# Fitting a minibinder to a SPOR domain-containing protein

A surface that mixes aromatic and aliphatic side chains with charged ones poses a chemical problem: a binder must cover the oily parts without stranding polar groups away from water. The site considered here, on a bacterial SPOR domain-containing protein, is such a surface, built from strands and loops.

Target sequence: MMNAKQDYFSNYPHEVRSGTERSPVSYVLRSGYYAVHGLDTERNIESASAVAVFEEGIAIHSGTPPTARNTASEEVFSPVYSLRSGDSFMVPTGLVFVRFAEGVPAESHQDAIEQAGYKINEIPPYAPHAAWVYAQSGEIADALSQLSKLEAIPDVENVEPQMLMQRSHR

Starting 80-residue minibinder: MTEEEAIEELYKLAESLKDEEVRKIFLKAVDDVEYSYHPAQKNRIYYFLRDAYKYLKDYLNEEQRKKFEKYMKLLVKNFQ

Predicted structure:
Amino acid sequence: MMNAKQDYFSNYPHEVRSGTERSPVSYVLRSGYYAVHGLDTERNIESASAVAVFEEGIAIHSGTPPTARNTASEEVFSPVYSLRSGDSFMVPTGLVFVRFAEGVPAESHQDAIEQAGYKINEIPPYAPHAAWVYAQSGEIADALSQLSKLEAIPDVENVEPQMLMQRSHR
Amino acid sequence: MTEEEAIEELYKLAESLKDEEVRKIFLKAVDDVEYSYHPAQKNRIYYFLRDAYKYLKDYLNEEQRKKFEKYMKLLVKNFQ
């Protein structure tokens, strides 16, 4: 019999550091909550019991995930983060923003990004020196745990995981 | 003006552009700010807006540039 609850999130970092030396940011895993990713509009029953729902098809619930990690459903679970002293829910998407030095096309470092274990998802048209990347495994946990490999690439000035925030609590 | 109102004004500014391709790019930049926005991360918001402005400024008239700069200041500064 499998006791999967703590094993499900054990591969996630408890703290995710990003930002710059002058403006460091730390996301801390917020116990007692989990996020469900991949909801569509027809699955609103689960979202009706959620403590927060994002239009991106993400719902936050209190407690721990109800099942073992080998569910038949298309839902994906992740932990919820917050800033070290904050109370806002922050949900990782698995995307990571990488910004290179001015004048350095992100495309010129595609091989280095792939050797770091990531793949380019998009290069913003207004910022050819930047890229949204994701872990080659497709796992959100891997995207968060390997940020230092991106930071080690030459010309990288900043690495920031995408964290969705609920904006209605001002 | 709140930070959410400043983001909404940037969306309105982007929607007012007549060139469809420039409008699309501006909207993408504002989406990137909104999806990454947190008051404790002003340096990150600054870089998104700076990069967008470098690209967009030649497509904006003087009044639109002043609006962009006004809303950028609000989003990247605390009061004062």

Every structure and effect on binding described here comes from computation, not experiment.

The binder meets the target through helix 2, helix 3 and the loop between them. Each candidate carries edits to the working design, the best binder so far, and is compared with it.

## p.Asp32Ile + p.Asn43His

What these edits do, in the prediction, is reduce binding sharply. In the working design, binder Asp32 in helix 2 hydrogen-bonds to target Tyr126, and binder Asn43 in helix 3 rests against target Ser23. The candidate has no reliable placement on the target. Isoleucine's side chain cannot supply that hydrogen bond, but either edit could be responsible. Neither is kept.

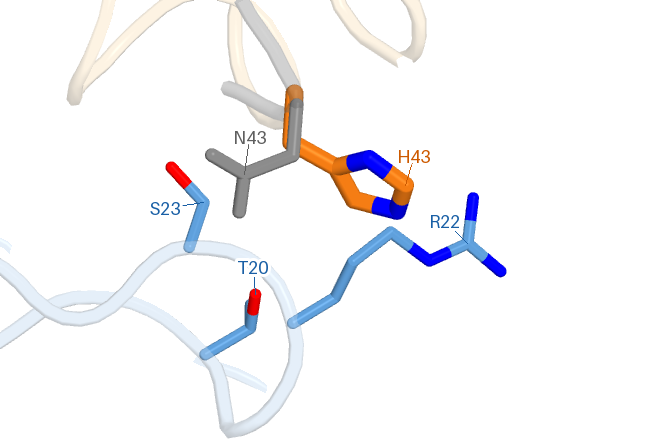
Edit p.Asn43His near target Thr20, Arg22 and Ser23, with the old side chain gray, the new one orange and target residues blue. Here and below, any dashes link polar atoms that lie close in one sampled model; some don't hold up in repeat predictions, and the text doesn't count them.

## p.Glu4Asp + p.Asp51Phe

This pair is predicted to be affinity-reducing and is dropped. Binder position 4, in helix 1, only grazes the target either way. Binder Asp51, in helix 3, contacts target Tyr126 and Ala127 and hydrogen-bonds to His129, whereas phenylalanine simply lies against target Glu102 and His129. Losing the aspartate's contacts may outweigh relieving its repulsion with Glu102.

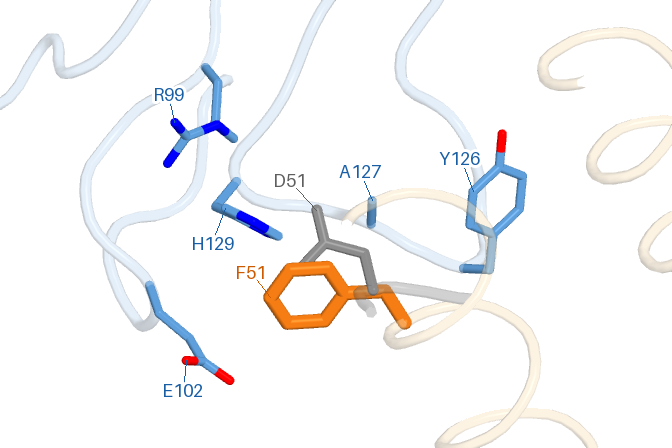
Edit p.Asp51Phe with target Arg99, Glu102, Tyr126, Ala127 and His129.

## p.Ile25Met

The expected effect of p.Ile25Met is that binding gets weaker. Both side chains reach from helix 2 to target Pro125 and Tyr126, and binder Lys28 gains contact with the same residues, so the contacts do not explain the loss. Branched, less flexible isoleucine may fit this loop better, and it stays.

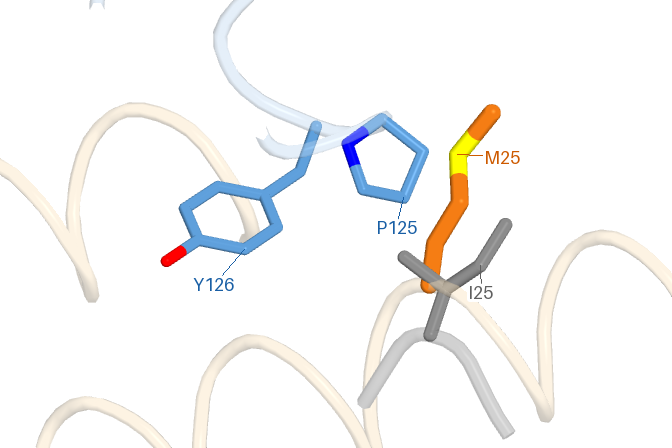
Edit p.Ile25Met beside target Pro125 and Tyr126.

## p.His38Phe + p.Asp51Val

This candidate is modelled as a severely compromised binder and is discarded. Before the edits, His38 in the binder's loop sits against target Leu83, Met90 and Met165, while binder Asp51 hydrogen-bonds to target His129. Both replacements remove polar groups, but the resulting complex is too uncertain to show which matters.

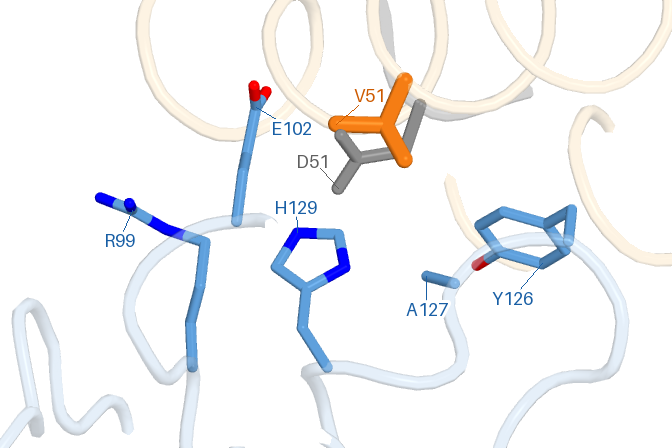
Edit p.Asp51Val with target Arg99, Glu102, Tyr126, Ala127 and His129.

## p.Tyr37Gln

What p.Tyr37Gln does is leave predicted binding about as it was. The loop tyrosine brushes target Met165, and glutamine instead brushes target Ser168, while binder Asp32 loses its packing against target Tyr126. So peripheral a side chain probably contributes little. The working design is unchanged.

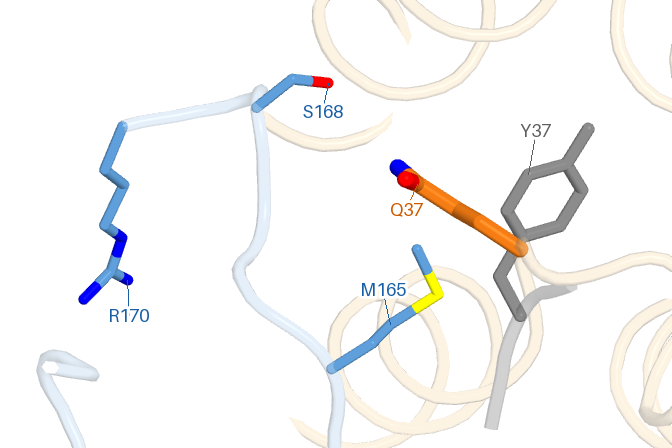
Edit p.Tyr37Gln near target Met165, Ser168 and Arg170.

## p.Ala40Met + p.Asp51Phe

The computed verdict on this pair is strongly affinity-reducing. Binder Ala40, in the loop, lies just within reach of target Val25 and Leu83. Methionine might crowd them, and phenylalanine again cannot hydrogen-bond to target His129, but no trustworthy bound structure emerges to test either idea. Both edits are dropped.

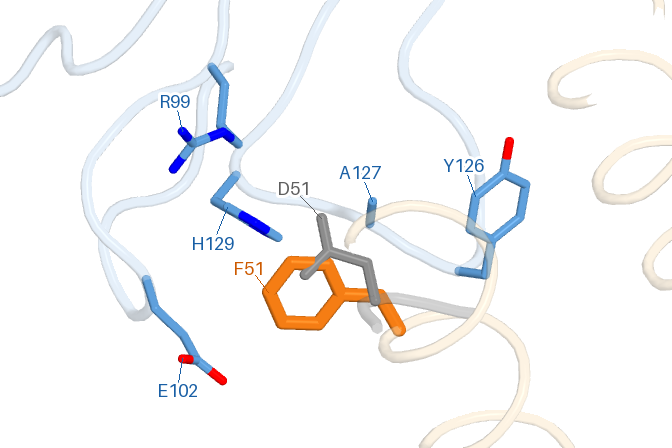
Edit p.Asp51Phe amid target Arg99, Glu102, Tyr126, Ala127 and His129.

## p.Glu34Ile

With p.Glu34Ile, binding is expected to get neither appreciably stronger nor weaker. The helix 2 glutamate lies against target Arg167, and isoleucine holds that partner through a backbone hydrogen bond. Binder Asp32 also gains a hydrogen bond to target Trp132, and binder Pro39 meets target Met165. Added contacts need not bring a net gain, and the edit is not adopted.

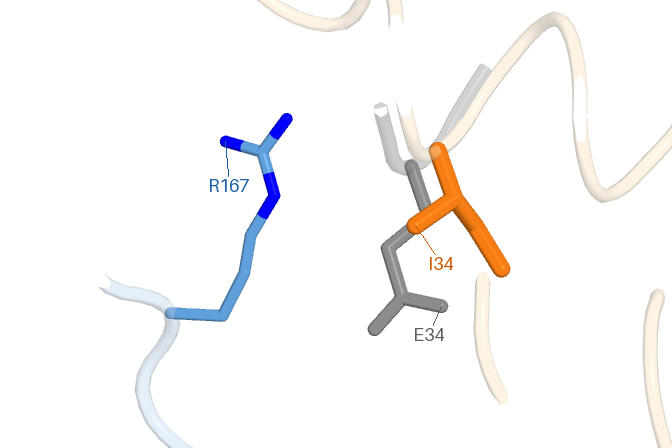
Edit p.Glu34Ile beside target Arg167.

## p.Ala52Tyr

Variant p.Ala52Tyr behaves in the model as a far poorer binder. The helix 3 alanine just reaches target Tyr126, and with tyrosine there the binder cannot be placed with confidence. A large ring plausibly has no room so near the target loop. Alanine stays.

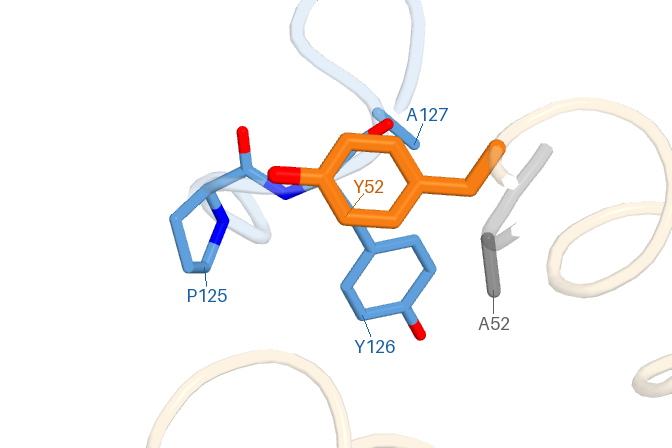
Variant p.Ala52Tyr laid onto the earlier design's pose, with target Pro125, Tyr126 and Ala127.

## p.Leu75Ile

What this edit does is leave computed binding essentially unchanged. Binder position 75 lies in helix 4, where neither isomer makes lasting contact with the target, so a conservative swap presumably goes unnoticed at the interface. The working design keeps leucine.

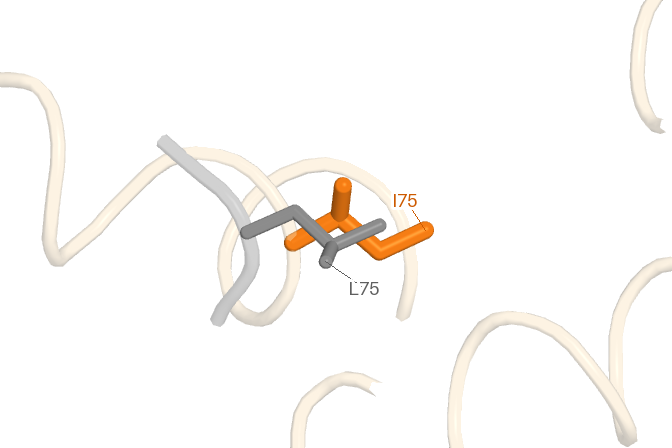
Edit p.Leu75Ile, with no target residue close enough to draw.

## p.Ala29Asp + p.Tyr47Glu

The prediction classes this pair as strongly affinity-reducing. Binder Ala29 in helix 2 ordinarily sits against target Tyr126, and binder Tyr47 in helix 3 against target Arg99. New carboxylates there could be costly to bury, even beside an arginine, but the candidate yields no dependable complex and the edits cannot be separated. Neither is retained.

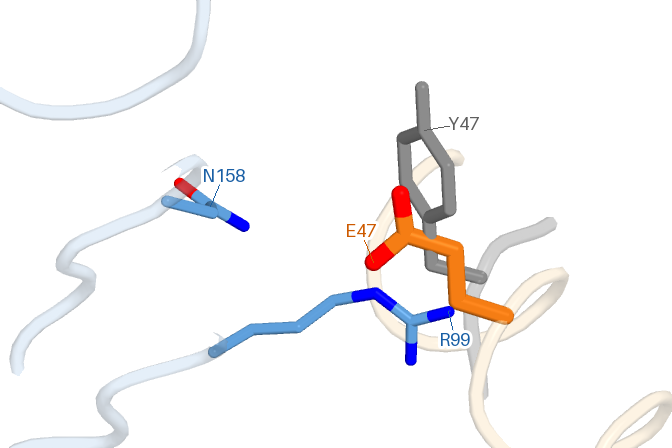
Edit p.Tyr47Glu near target Arg99 and Asn158.

## p.Gln41Phe

The expected effect of p.Gln41Phe is that binding stays about the same. The loop glutamine touches target Val25 and hydrogen-bonds to Tyr27. Phenylalanine gives up that bond to cover target Val25, Tyr27, Leu83 and Met165, while binder Asp32 loses packing against target Tyr126. Gains and losses seem to cancel, and glutamine remains.

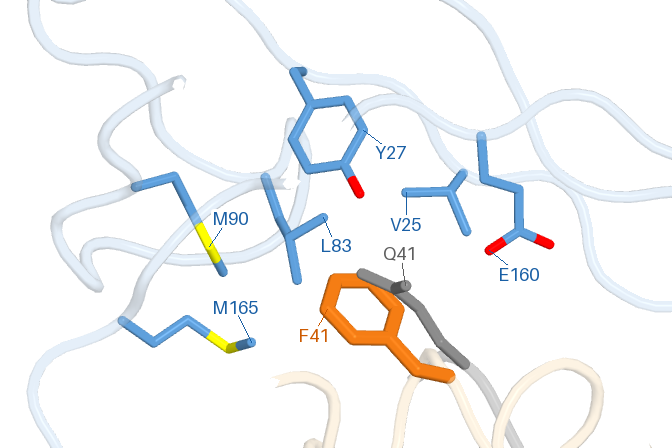
Edit p.Gln41Phe with target Val25, Tyr27, Leu83, Met90, Glu160 and Met165.

## p.Tyr37Glu + p.Phe48Ile

This candidate is modelled as a compromised binder and is set aside. Binder Glu37 forms salt bridges with target Arg167 and Arg170, where tyrosine made little contact. In helix 3, however, Phe48 lies against target Phe97 and Trp132, and isoleucine leaves them for Tyr126. The lost aromatic packing may outweigh the new charge pairs, although neither edit is tested alone.

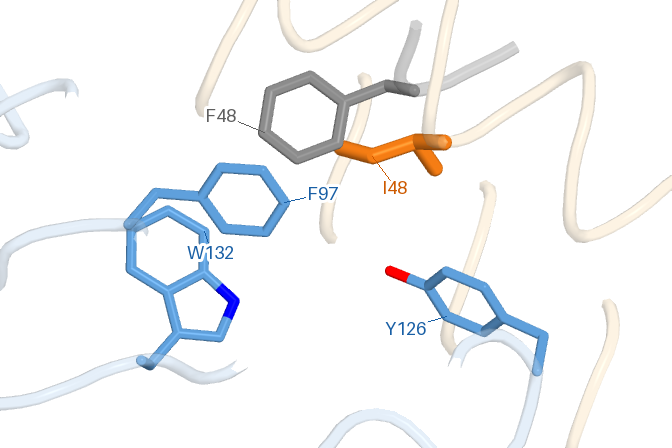
Edit p.Phe48Ile with target Phe97, Tyr126 and Trp132.

## p.Glu3Arg + p.Glu4Ala

What these helix 1 edits do is leave predicted binding roughly where it was. Binder position 3, previously without a stable partner, now hydrogen-bonds to the backbone of target His169, while position 4 remains marginal. A bond to the end of the target chain, probably exposed to water, may be worth little. The starting sequence remains the working design.

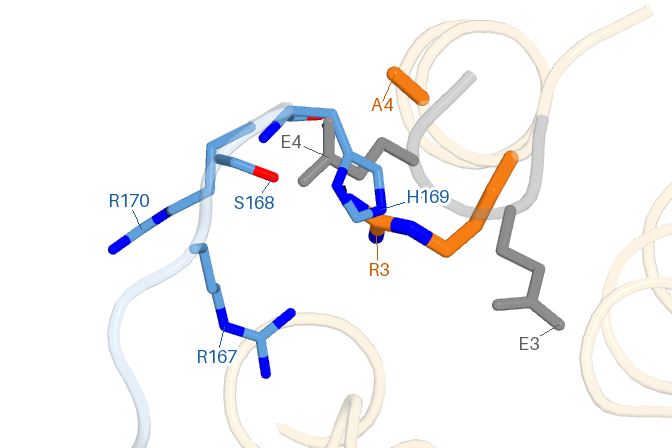
Edits p.Glu3Arg + p.Glu4Ala near target Arg167, Ser168, His169 and Arg170.

## p.Ala40Gly + p.Arg44Ile

This pair is predicted to be strongly affinity-enhancing and becomes the working design. Binder Arg44, in helix 3, forms a salt bridge with target Glu160. Isoleucine surrenders the bridge but still touches Glu160 and also reaches target Phe97, a suitable partner for a hydrocarbon side chain.

Binder Gly40, like alanine, only skims the target. Nearby, binder His38 gains a hydrogen bond to the backbone of target Met163, and binder Pro39 meets target Met165. Glycine may let the loop settle while isoleucine improves nonpolar packing, but the credit belongs to the pair.

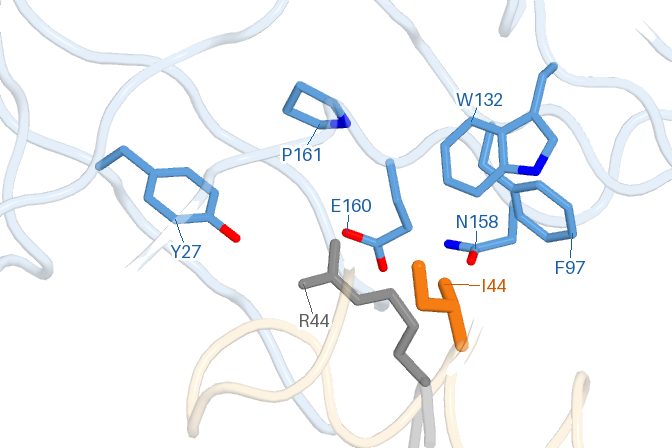
Edit p.Arg44Ile with target Tyr27, Phe97, Trp132, Asn158, Glu160 and Pro161.

## p.Lys28Asn + p.Gln41Glu

The expected effect of these edits is that binding gets weaker. In helix 2, the salt bridge from binder Lys28 to target Glu122 becomes a hydrogen bond from asparagine. Binder Gln41, which now donates a hydrogen bond to the backbone of target Pro161, gives way to a glutamate against target Val25 and Leu83. Binder Ile44 also loses target Phe97. A lost charge pair and a charge on an oily patch could both contribute. Neither edit is kept.

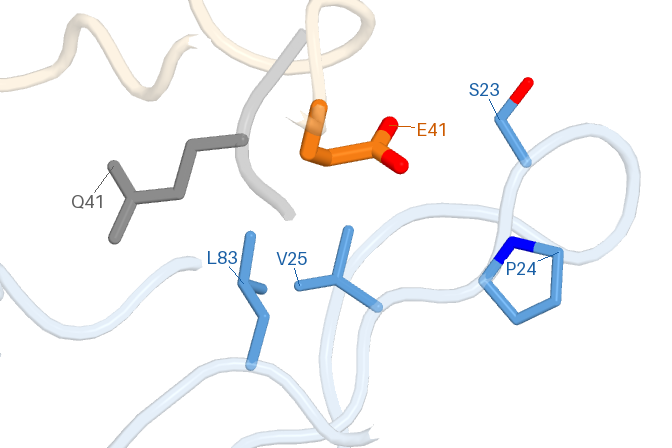
Edit p.Gln41Glu, with the old binder laid onto the new pose, near target Ser23, Pro24, Val25 and Leu83.

## p.Ile25Met, with Gly40 and Ile44 present

In this background, p.Ile25Met is modelled as a severely compromised binder. Methionine again preserves contact with target Pro125 and Tyr126, and other binder residues even add packing, so the contacts offer no explanation. The repeated loss suggests that side-chain shape matters here. Isoleucine stays.

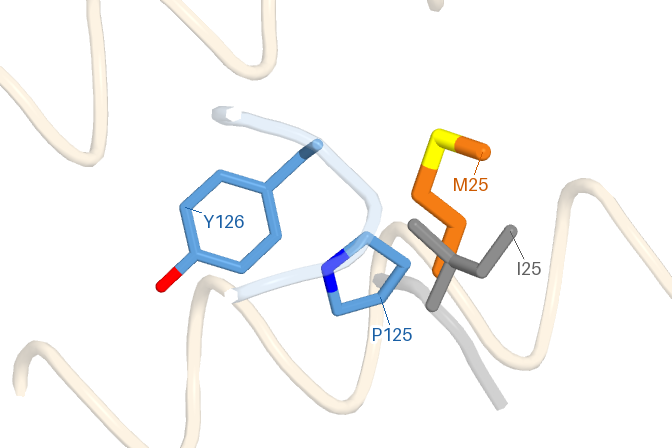
Edit p.Ile25Met next to target Pro125 and Tyr126.

## p.Asn43Arg

What p.Asn43Arg does is boost predicted binding, and it joins the working design. The helix 3 asparagine only grazes target Thr20 and Glu160, whereas arginine lies against Thr20 and hydrogen-bonds to target Ser23. Its longer reach probably helps, although other contacts shift too: binder Gln41 moves its hydrogen bond from target Pro161 to Glu160, and binder Glu34 loses a salt bridge with target Arg170.

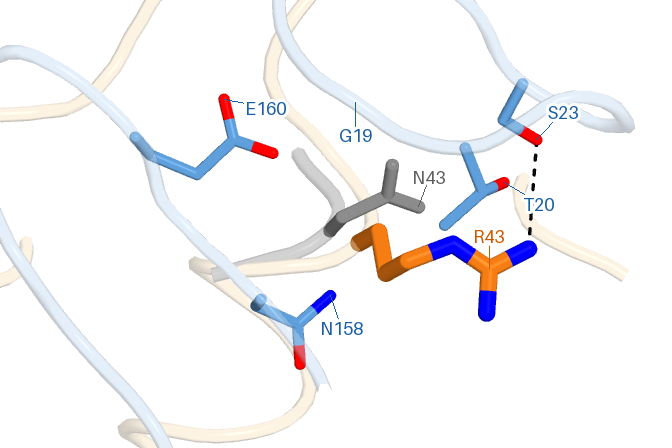
Edit p.Asn43Arg with target Gly19, Thr20, Ser23, Asn158 and Glu160.

## p.Ile44Ala

The computed verdict on p.Ile44Ala is affinity-reducing. Alanine still touches target Glu160 but falls short of Phe97, and binder Lys28 loses contact with target Pro125. This single edit shows that the isoleucine side chain contributes in the model, plausibly by filling the space beside the aromatic ring. Isoleucine is retained.

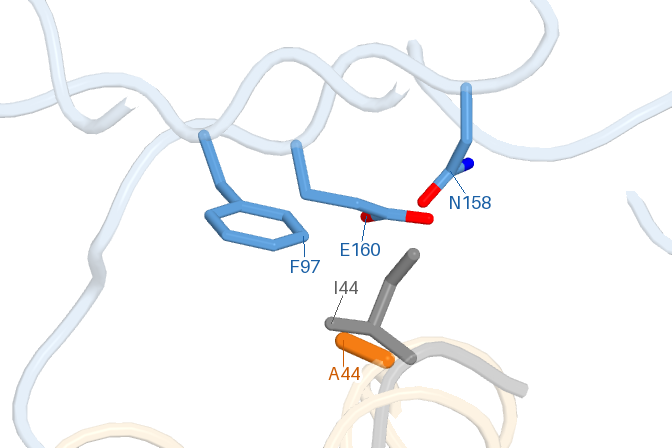
Edit p.Ile44Ala with target Phe97, Asn158 and Glu160.

## The final design: p.Ala40Gly + p.Asn43Arg + p.Arg44Ile

The best design carries these three edits and is predicted to bind far better than the start, in a confidently modelled complex.

Final sequence: MTEEEAIEELYKLAESLKDEEVRKIFLKAVDDVEYSYHPGQKRIIYYFLRDAYKYLKDYLNEEQRKKFEKYMKLLVKNFQ

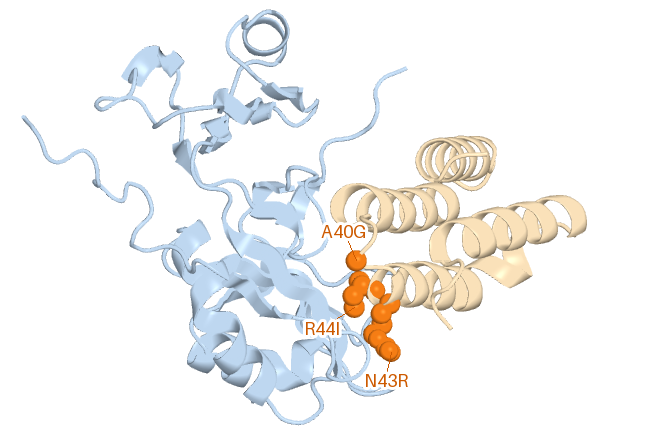
The whole final complex, with the target pale blue, the binder pale orange and side chains that differ from the start as orange spheres.

The predictions favor nonpolar packing over the target's aromatic residues. Binder Ile44 covers target Phe97, and an aromatic ring at binder position 48 spans Phe97 and Trp132. Against the target loop containing Pro125 and Tyr126, the binder does better with isoleucine than methionine at 25, and with alanine than tyrosine at 52.

Around this core, the favored design uses well-placed polar groups: binder Arg43 reaches target Ser23, binder Lys28 pairs with target Glu122, binder Asp32 bonds to target Tyr126 and Trp132, and binder Asp51 bonds to target His129. Of these, only Arg43 is tested alone. Support for the others, and for binder Gly40 and Phe48, comes from paired edits.

With the same caution, the predictions argue against hydrophobic replacements for binder Asp32 or Asp51, bulk at 40, phenylalanine at 38, and new acidic side chains at 29, 41 or 47. Extra contacts with the target's C-terminal tail bring no predicted gain in the candidates that edit binder positions 3, 34 or 37.